Researcher: The starting design is an antibody Fv against a chalcone isomerase domain-containing protein from Litorilituus sediminis.

Target: MKQVGSAKFSLLFWDIYESTLYTHSGTYSSLQSDSPVYFKIRYLRDISSQELIARTLEQWQHLAIPDEKIEQYSELLTDLWPDIKAGDSLALLKTASQSQFFFNDKAIGMVDNQQFGDDFLSIWLSTNTSQPALRRQLLGVQYDGS

Starting design: VH: QVQLQESGPGLVKPSETLSLTCTVSGGSISKGYPTWGWIRQPPGKGLEWIGSILLSILTYYNPSLKSRVTISVDTSKNQFSLKMNSMTAADTAVYYCAREPLEYSDDKGKYVLAGFDYWGQGTLVTVSS VL: QSALTQPPSVSGAPGQRVAISCTGSSANIGAGNPVHWYQQLPRTAPKLLIYGNSKRPSGVPDRFSGSQSGTSASLVITGLQPEDEADYFCQSTDDRLQMTVFGTGTKVTVL

Predicted starting complex, target first:
Amino acid sequence: MKQVGSAKFSLLFWDIYESTLYTHSGTYSSLQSDSPVYFKIRYLRDISSQELIARTLEQWQHLAIPDEKIEQYSELLTDLWPDIKAGDSLALLKTASQSQFFFNDKAIGMVDNQQFGDDFLSIWLSTNTSQPALRRQLLGVQYDGS
Amino acid sequence: QVQLQESGPGLVKPSETLSLTCTVSGGSISKGYPTWGWIRQPPGKGLEWIGSILLSILTYYNPSLKSRVTISVDTSKNQFSLKMNSMTAADTAVYYCAREPLEYSDDKGKYVLAGFDYWGQGTLVTVSS
Amino acid sequence: QSALTQPPSVSGAPGQRVAISCTGSSANIGAGNPVHWYQQLPRTAPKLLIYGNSKRPSGVPDRFSGSQSGTSASLVITGLQPEDEADYFCQSTDDRLQMTVFGTGTKVTVL
């Protein structure tokens, strides 16, 4: 797969994580759901799984994802996500039918829900993202169909 | 609108610990990336920043005070708190809690402080000898 | 430097222009960190007046303006009015000390 773009998320005095987006073409369209997308985050600080999940739920609330979806997703993530140490990576491979999580490049579980992958990636890639500067960096300052 | 309210004792004895709480209303303390800070002002004098907290866990403090200051968040109560040990008469001041959001800086390639946009009314703390 | 330097006082007649300087160092304003300004009326909390060097929050009149150059910043009040009599503080971030720094404060007197 080819890199589309990458971004570092830094707040004031702290670097929080680096993220990288991959596709087969090296470009991303927000409307394309059939092509595989690989999204990898390398964390630069320790984060508990509870904290990571809480931040993820807040971002879905910001995007107006329905509460019943958020609750369902929270249960799935509670079973999958480990505590993070600085230097660890968490990644998602989204295909048309499912989403596969990787921790430090090893598969840790699958979400067999067609909507989950798009809803998760929307945290960074939606035009309504809370972090539009990161979105621009992840998309590589390219035209997209969104 | 977000509103902040300080609460705590107005009188502290020398060598004791000050404990103040700021209650946030009109918004969640954990939403987004604002910082939550404590600032004090001795009577007739200027503003002195004490410390702030971001993401409920990332603290930064005025180096001259850091050895005796702790700031923490209680998200279940939508509050953040200040503890300051070993109080002296020089610590007599009005204590403010305030919110300072972050804003992305293209120039620095990161989020930076954007100014304290909401303040509490302030609470006078007197340290009597 | 644990404080930004401001003149202790400035004064002007109604309708006149006053300027307040805020002098820092290469570790704060000179590092490209934004400058914010606060107005403090007697016995009240400070109010954000200018942020990000030159931006005005909603409700702040356009006769207040801010600028930054090098290691210094300036707040300008044009068309000075009696209600502008207050204390004014600048603020920035110091990268070396990893702290917020306030200015020493300036009292504006309307004659």

How does it sit?

Modeller: All structures and outcomes here are predictions, unsupported by experiment. Numbering is sequential along each chain; binder residues carry VH or VL, and unprefixed residues are the target's.

The Fv gathers around the largely hydrophobic stretch from Phe9 to Trp14. VH Tyr111 makes backbone hydrogen bonds with Ser10 and Leu12, CDR-H2 covers Leu11 through Trp14, and CDR-L3 meets Phe13. CDR-H1 reaches the helical Arg55 and Glu58, while VH Tyr104 touches Ala133 and hydrogen-bonds to Gln137.

Researcher: What happens with VH Tyr33 to Ser and VH Leu54 to Gln?

Modeller: The tyrosine rests on Phe9 and Leu11, the leucine on Leu11 and Trp14. Predicted affinity decreases sharply, and no reliable pose emerges. Polar side chains probably suit this greasy patch poorly, though neither swap can be blamed alone.

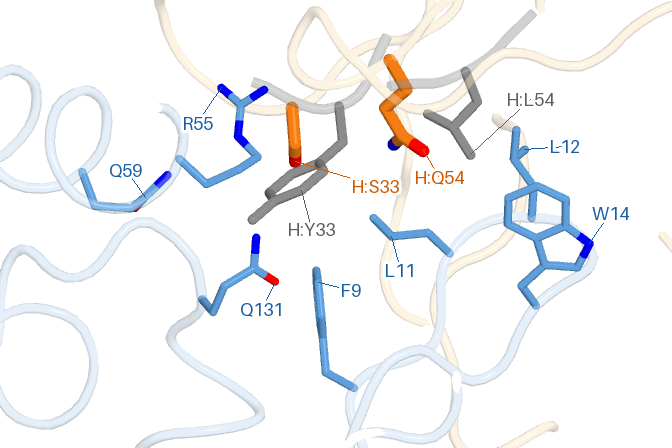
VH Tyr33 to Ser and VH Leu54 to Gln near Phe9, Leu11 and Trp14, with old side chains gray, new ones orange and target residues blue. Dashes in these pictures mark polar contacts in a single prediction; the text counts only contacts that most of the models share.

Researcher: And VH Ile57 to Ser with VH Tyr60 to Asp?

Modeller: The isoleucine touches Glu51, and the tyrosine spans Leu12, Phe13 and Trp14. This trial greatly underperforms the start in silico. The serine has no lasting contact, the aspartate misses Leu12, and hydrogen bonds to Arg55 and Gln137 disappear elsewhere. A charge beside hydrophobic residues may be part of the cost.

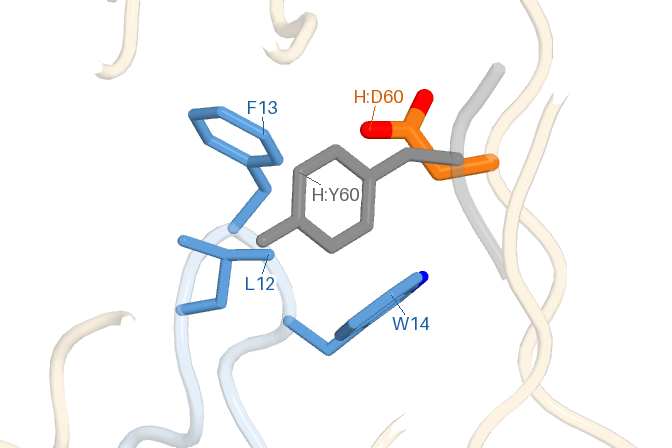
VH Tyr60 to Asp beside Leu12, Phe13 and Trp14.

Researcher: What about VH Ser30 to Asp and VH Tyr33 to Ile?

Modeller: The serine's backbone hydrogen-bonds to Arg55, while the tyrosine covers Phe9 and Leu11. Predicted affinity is about unchanged, so the start remains the running best. The aspartate keeps that bond, which needs no particular side chain. The isoleucine only grazes Leu11 and Gln131, suggesting the ring is dispensable.

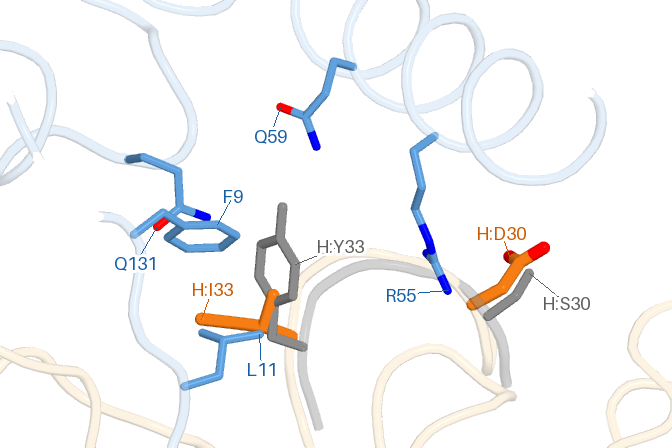
VH Tyr33 to Ile and VH Ser30 to Asp, with Phe9, Leu11, Arg55 and Gln131.

Researcher: How do VH Gly32 to Glu and VL Thr93 to Phe fare?

Modeller: The glycine's backbone bonds to Arg55 and Glu58, and the threonine touches Phe13. The pair ties with the start in silico and is dropped. The phenylalanine covers both Leu12 and Phe13, but the glutamate merely brushes His62, and VH Ser30 loses its bond to Arg55. Gains and losses may cancel.

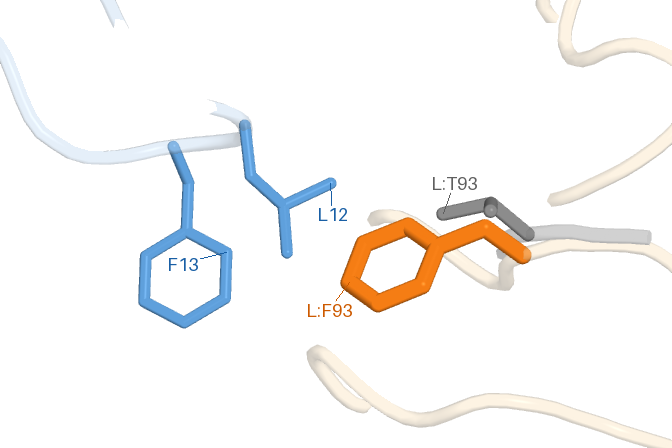
VL Thr93 to Phe beside Leu12 and Phe13.

Researcher: And VH Tyr33 to Trp with VL Gln98 to Asn?

Modeller: The tyrosine lies against Phe9 and Leu11, the glutamine against Phe13. Predicted affinity holds level, and neither swap is kept. Those contacts persist, and the tryptophan adds Gln131, apparently to little effect.

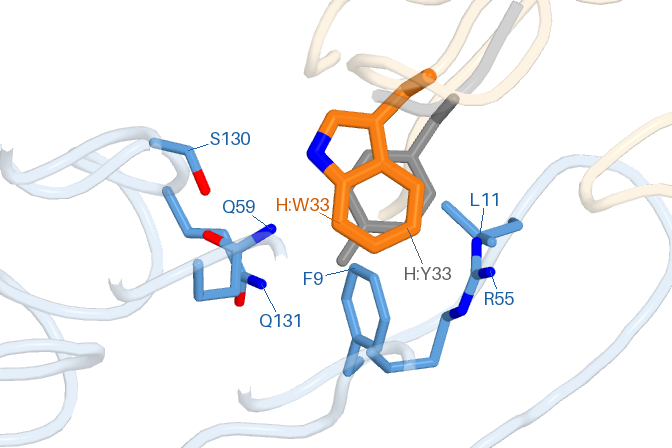
VH Tyr33 to Trp among Phe9, Leu11 and Gln131.

Researcher: What comes of VH Lys31 to Ser and VH Tyr33 to Gly?

Modeller: The lysine leans on Glu58 and bonds to it through the backbone; the tyrosine meets Phe9 and Leu11. There is little change in silico, so the start stands. The serine skims His62, the glycine has no stable contact, and CDR-H1 loses its backbone bonds to Arg55 and Glu58. This loop may contribute less than its contacts suggest.

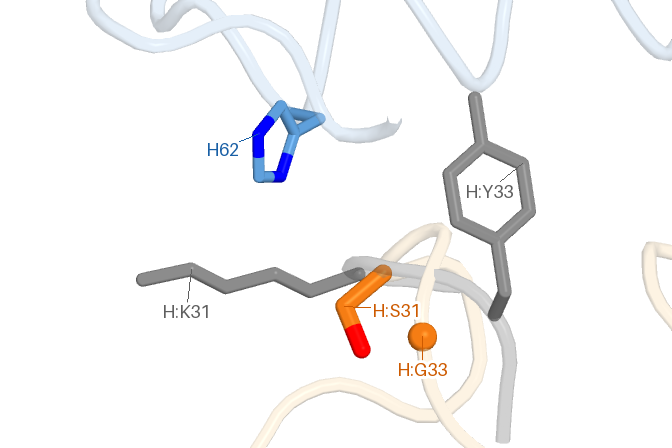
VH Tyr33 to Gly and VH Lys31 to Ser near His62, with the old binder overlaid on the new pose.

Researcher: What about VH Leu113 to Ala and VL Gln98 to Lys?

Modeller: The leucine contacts Leu12, and the glutamine Phe13. Predicted affinity increases, and this design becomes the running best. The alanine hardly reaches Leu12, while the lysine stays against Phe13. Elsewhere, VH Tyr104 gains Gln131 and Pro132 but loses its bond to Gln137, and VH Tyr33 gains Arg55. A smaller side chain might let CDR-H3 resettle, but either swap could be responsible.

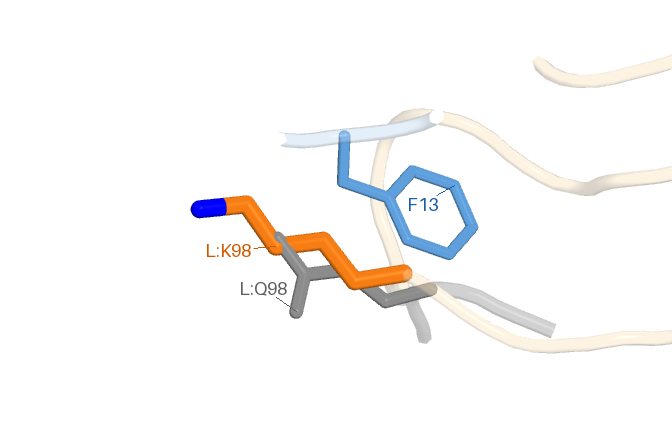
VL Gln98 to Lys beside Phe13.

Researcher: From there, what do VH Leu55 to Gly and VH Leu58 to Tyr do?

Modeller: In the running best, the former touches Leu11 and Glu51, the latter Trp14. The trial is a draw in silico and is set aside. The glycine loses contact, while the tyrosine spans Trp14 and Ile16, perhaps making up the lost packing.

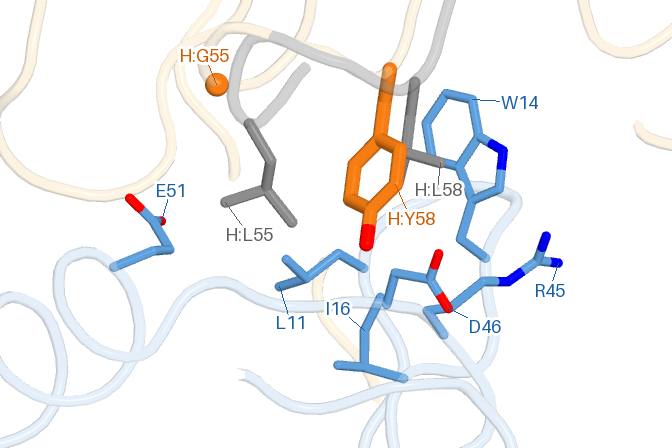
VH Leu58 to Tyr and VH Leu55 to Gly, with Leu11, Trp14, Ile16 and Glu51.

Researcher: And VH Ser30 to Tyr with VH Leu54 to Tyr?

Modeller: The serine has its backbone bond to Arg55, and the leucine sits on Leu11 and Trp14. Predicted affinity hardly moves, so neither swap carries forward. VH Tyr30 only grazes Arg55 and Glu58, whereas VH Tyr54 keeps Leu11 and hydrogen-bonds to Arg55. An aromatic ring seems an acceptable substitute for that leucine.

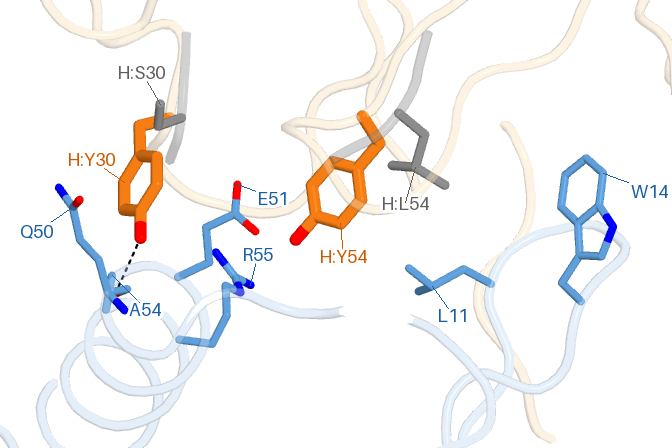
VH Leu54 to Tyr and VH Ser30 to Tyr near Leu11, Trp14 and Arg55.

Researcher: How about VH Gly32 to Tyr and VH Tyr104 to Gln?

Modeller: The glycine's backbone bonds to Glu58. VH Tyr104 now lies along Gln131 through Leu134, hydrogen-bonding to the backbone of Ala133 and Leu134. In silico, the pair underperforms the running best by a wide margin. VH Tyr32 keeps the Glu58 bond and adds His62, but the glutamine holds only Ala133. VH Asp106 also loses a hydrogen bond to Ala133 and a salt bridge with Arg136. Removing the ring plausibly loosens this whole patch, although that swap is not isolated.

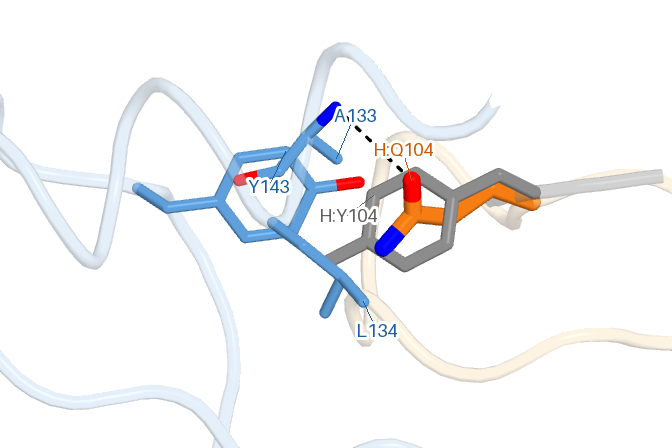
VH Tyr104 to Gln near Ala133 and Leu134, with the old binder overlaid on the new pose.

Researcher: What follows from VH Pro34 to Lys and VH Tyr104 to Phe?

Modeller: The proline has no consistent target contact; the tyrosine covers Gln131 through Leu134 with those hydrogen bonds. This trial outperforms the running best in silico and replaces it. The phenylalanine keeps the packing without the bonds, suggesting that the ring matters more than the hydroxyl. VH Leu58 picks up Arg45, and VH Asp106 settles against Ala133. The lysine makes no lasting contact, but replacing proline could reshape its loop, so the credit cannot be assigned.

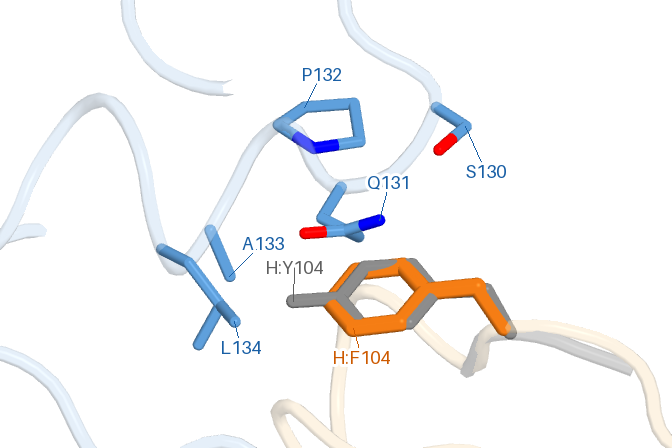
VH Tyr104 to Phe against Gln131, Pro132, Ala133 and Leu134.

Researcher: And VH Asp106 to Glu with VL Lys98 to Arg?

Modeller: The aspartate touches Ala133, bonds to its backbone and forms a salt bridge with Arg136; the lysine lies on Phe13. Predicted affinity decreases, and both swaps are dropped. The arginine retains Phe13 and the glutamate retains the salt bridge, but its Ala133 contacts go, and VH Phe104 leaves Gln131 and Pro132. The longer acid may fit less well despite its matching charge.

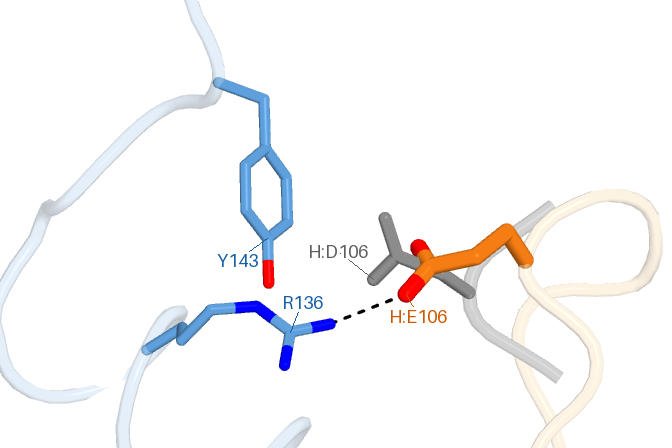
VH Asp106 to Glu near Arg136 and Tyr143, with the old binder overlaid on the new pose.

Researcher: What if VH Asp106 to Glu comes with VH Gly32 to Asp?

Modeller: The original aspartate engages Ala133 and Arg136, and the glycine's backbone bonds to Glu58. A large decrease in predicted affinity leaves the running best in place. The glutamate again keeps only the salt bridge, VH Asp32 just brushes His62, and VH Phe104 loses Gln131, Pro132 and Leu134. The recurring pattern points to acid length, with the CDR-H1 swap possibly adding to the cost.

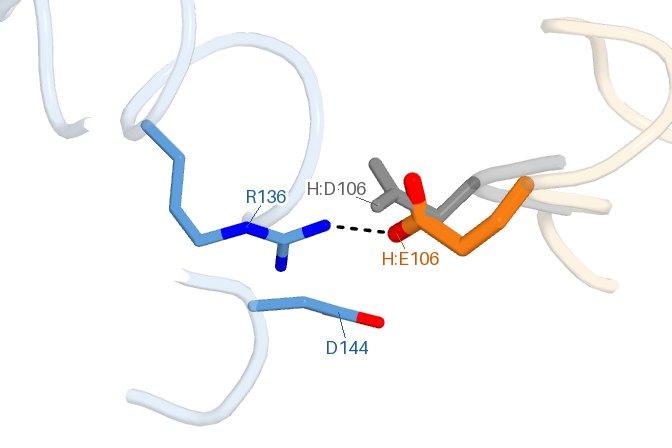
VH Asp106 to Glu near Arg136 and Asp144, with the old binder overlaid on the new pose.

Researcher: How do VH Asp106 to Leu and VL Asp94 to Gly fare?

Modeller: The VH aspartate holds Ala133 and Arg136, while the VL aspartate only skims Phe13. The design underperforms heavily in silico and is discarded. The glycine still skims Phe13, but the leucine finds no stable partner. It can form neither the salt bridge nor a side-chain hydrogen bond, a likely cost, though the glycine could also loosen CDR-L3.

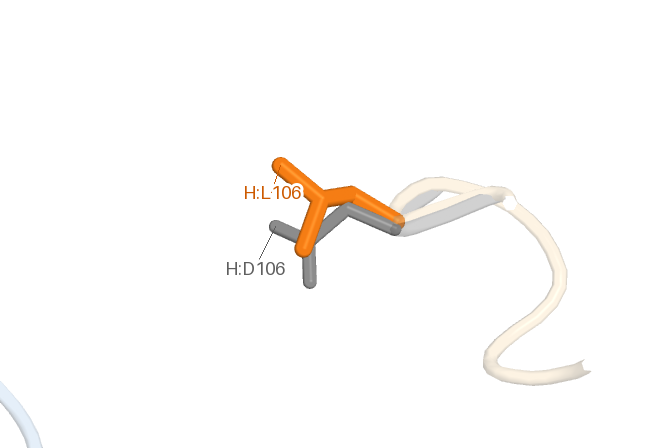
VH Asp106 to Leu, with the old binder overlaid on the new pose and no target residue close enough to draw.

Researcher: And VH Tyr60 to Phe with VL Met99 to Lys?

Modeller: The tyrosine spans Leu12, Phe13 and Trp14, and the methionine lightly touches Phe13. Against the running best, predicted affinity decreases steeply. Both replacements keep those contacts, so local packing does not explain the result. VH Phe104 loses Gln131 and Pro132, hinting at a shifted pose that either swap could cause.

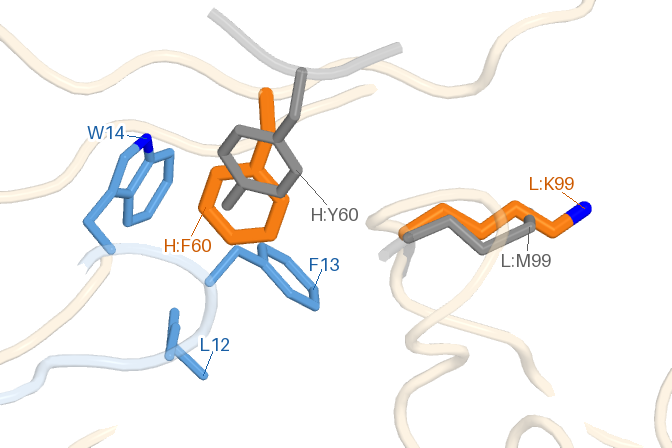
VH Tyr60 to Phe and VL Met99 to Lys around Leu12, Phe13 and Trp14.

Researcher: Which design is best overall?

Modeller: The one carrying VH Pro34 to Lys, VH Tyr104 to Phe, VH Leu113 to Ala and VL Gln98 to Lys. It far outperforms the start in silico, with a confidently predicted interface.

Final design: VH: QVQLQESGPGLVKPSETLSLTCTVSGGSISKGYKTWGWIRQPPGKGLEWIGSILLSILTYYNPSLKSRVTISVDTSKNQFSLKMNSMTAADTAVYYCAREPLEFSDDKGKYVAAGFDYWGQGTLVTVSS VL: QSALTQPPSVSGAPGQRVAISCTGSSANIGAGNPVHWYQQLPRTAPKLLIYGNSKRPSGVPDRFSGSQSGTSASLVITGLQPEDEADYFCQSTDDRLKMTVFGTGTKVTVL

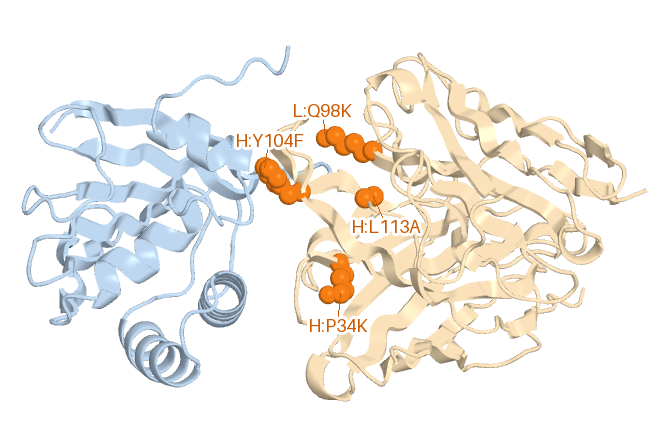
The final complex, with the target pale blue, the binder pale orange and side chains that differ from the start as orange spheres.

Researcher: So what does this target want from a binder?

Modeller: The predictions favor hydrophobic and aromatic cover over Phe9 through Trp14, supplied by VH Leu54, VH Leu58 and VH Tyr60, with VL Thr93 and VL Lys98 against Phe13. VH Leu102, VH Lys110 and VH Tyr111 also hold that stretch, though no trial varies them. At the other patch, the predictions favor a ring like VH Phe104 along Gln131 through Leu134, and a short acid, VH Asp106, reaching both Ala133 and Arg136. CDR-H1 is often more forgiving, particularly at VH Tyr33.

They disfavor lengthening VH Asp106 or making it hydrophobic, and putting nonaromatic polar residues in place of VH Leu54, VH Tyr60 or VH Phe104. Even VH Tyr60 to Phe deserves caution. Every swap comes paired with another, so each of these preferences remains an inference.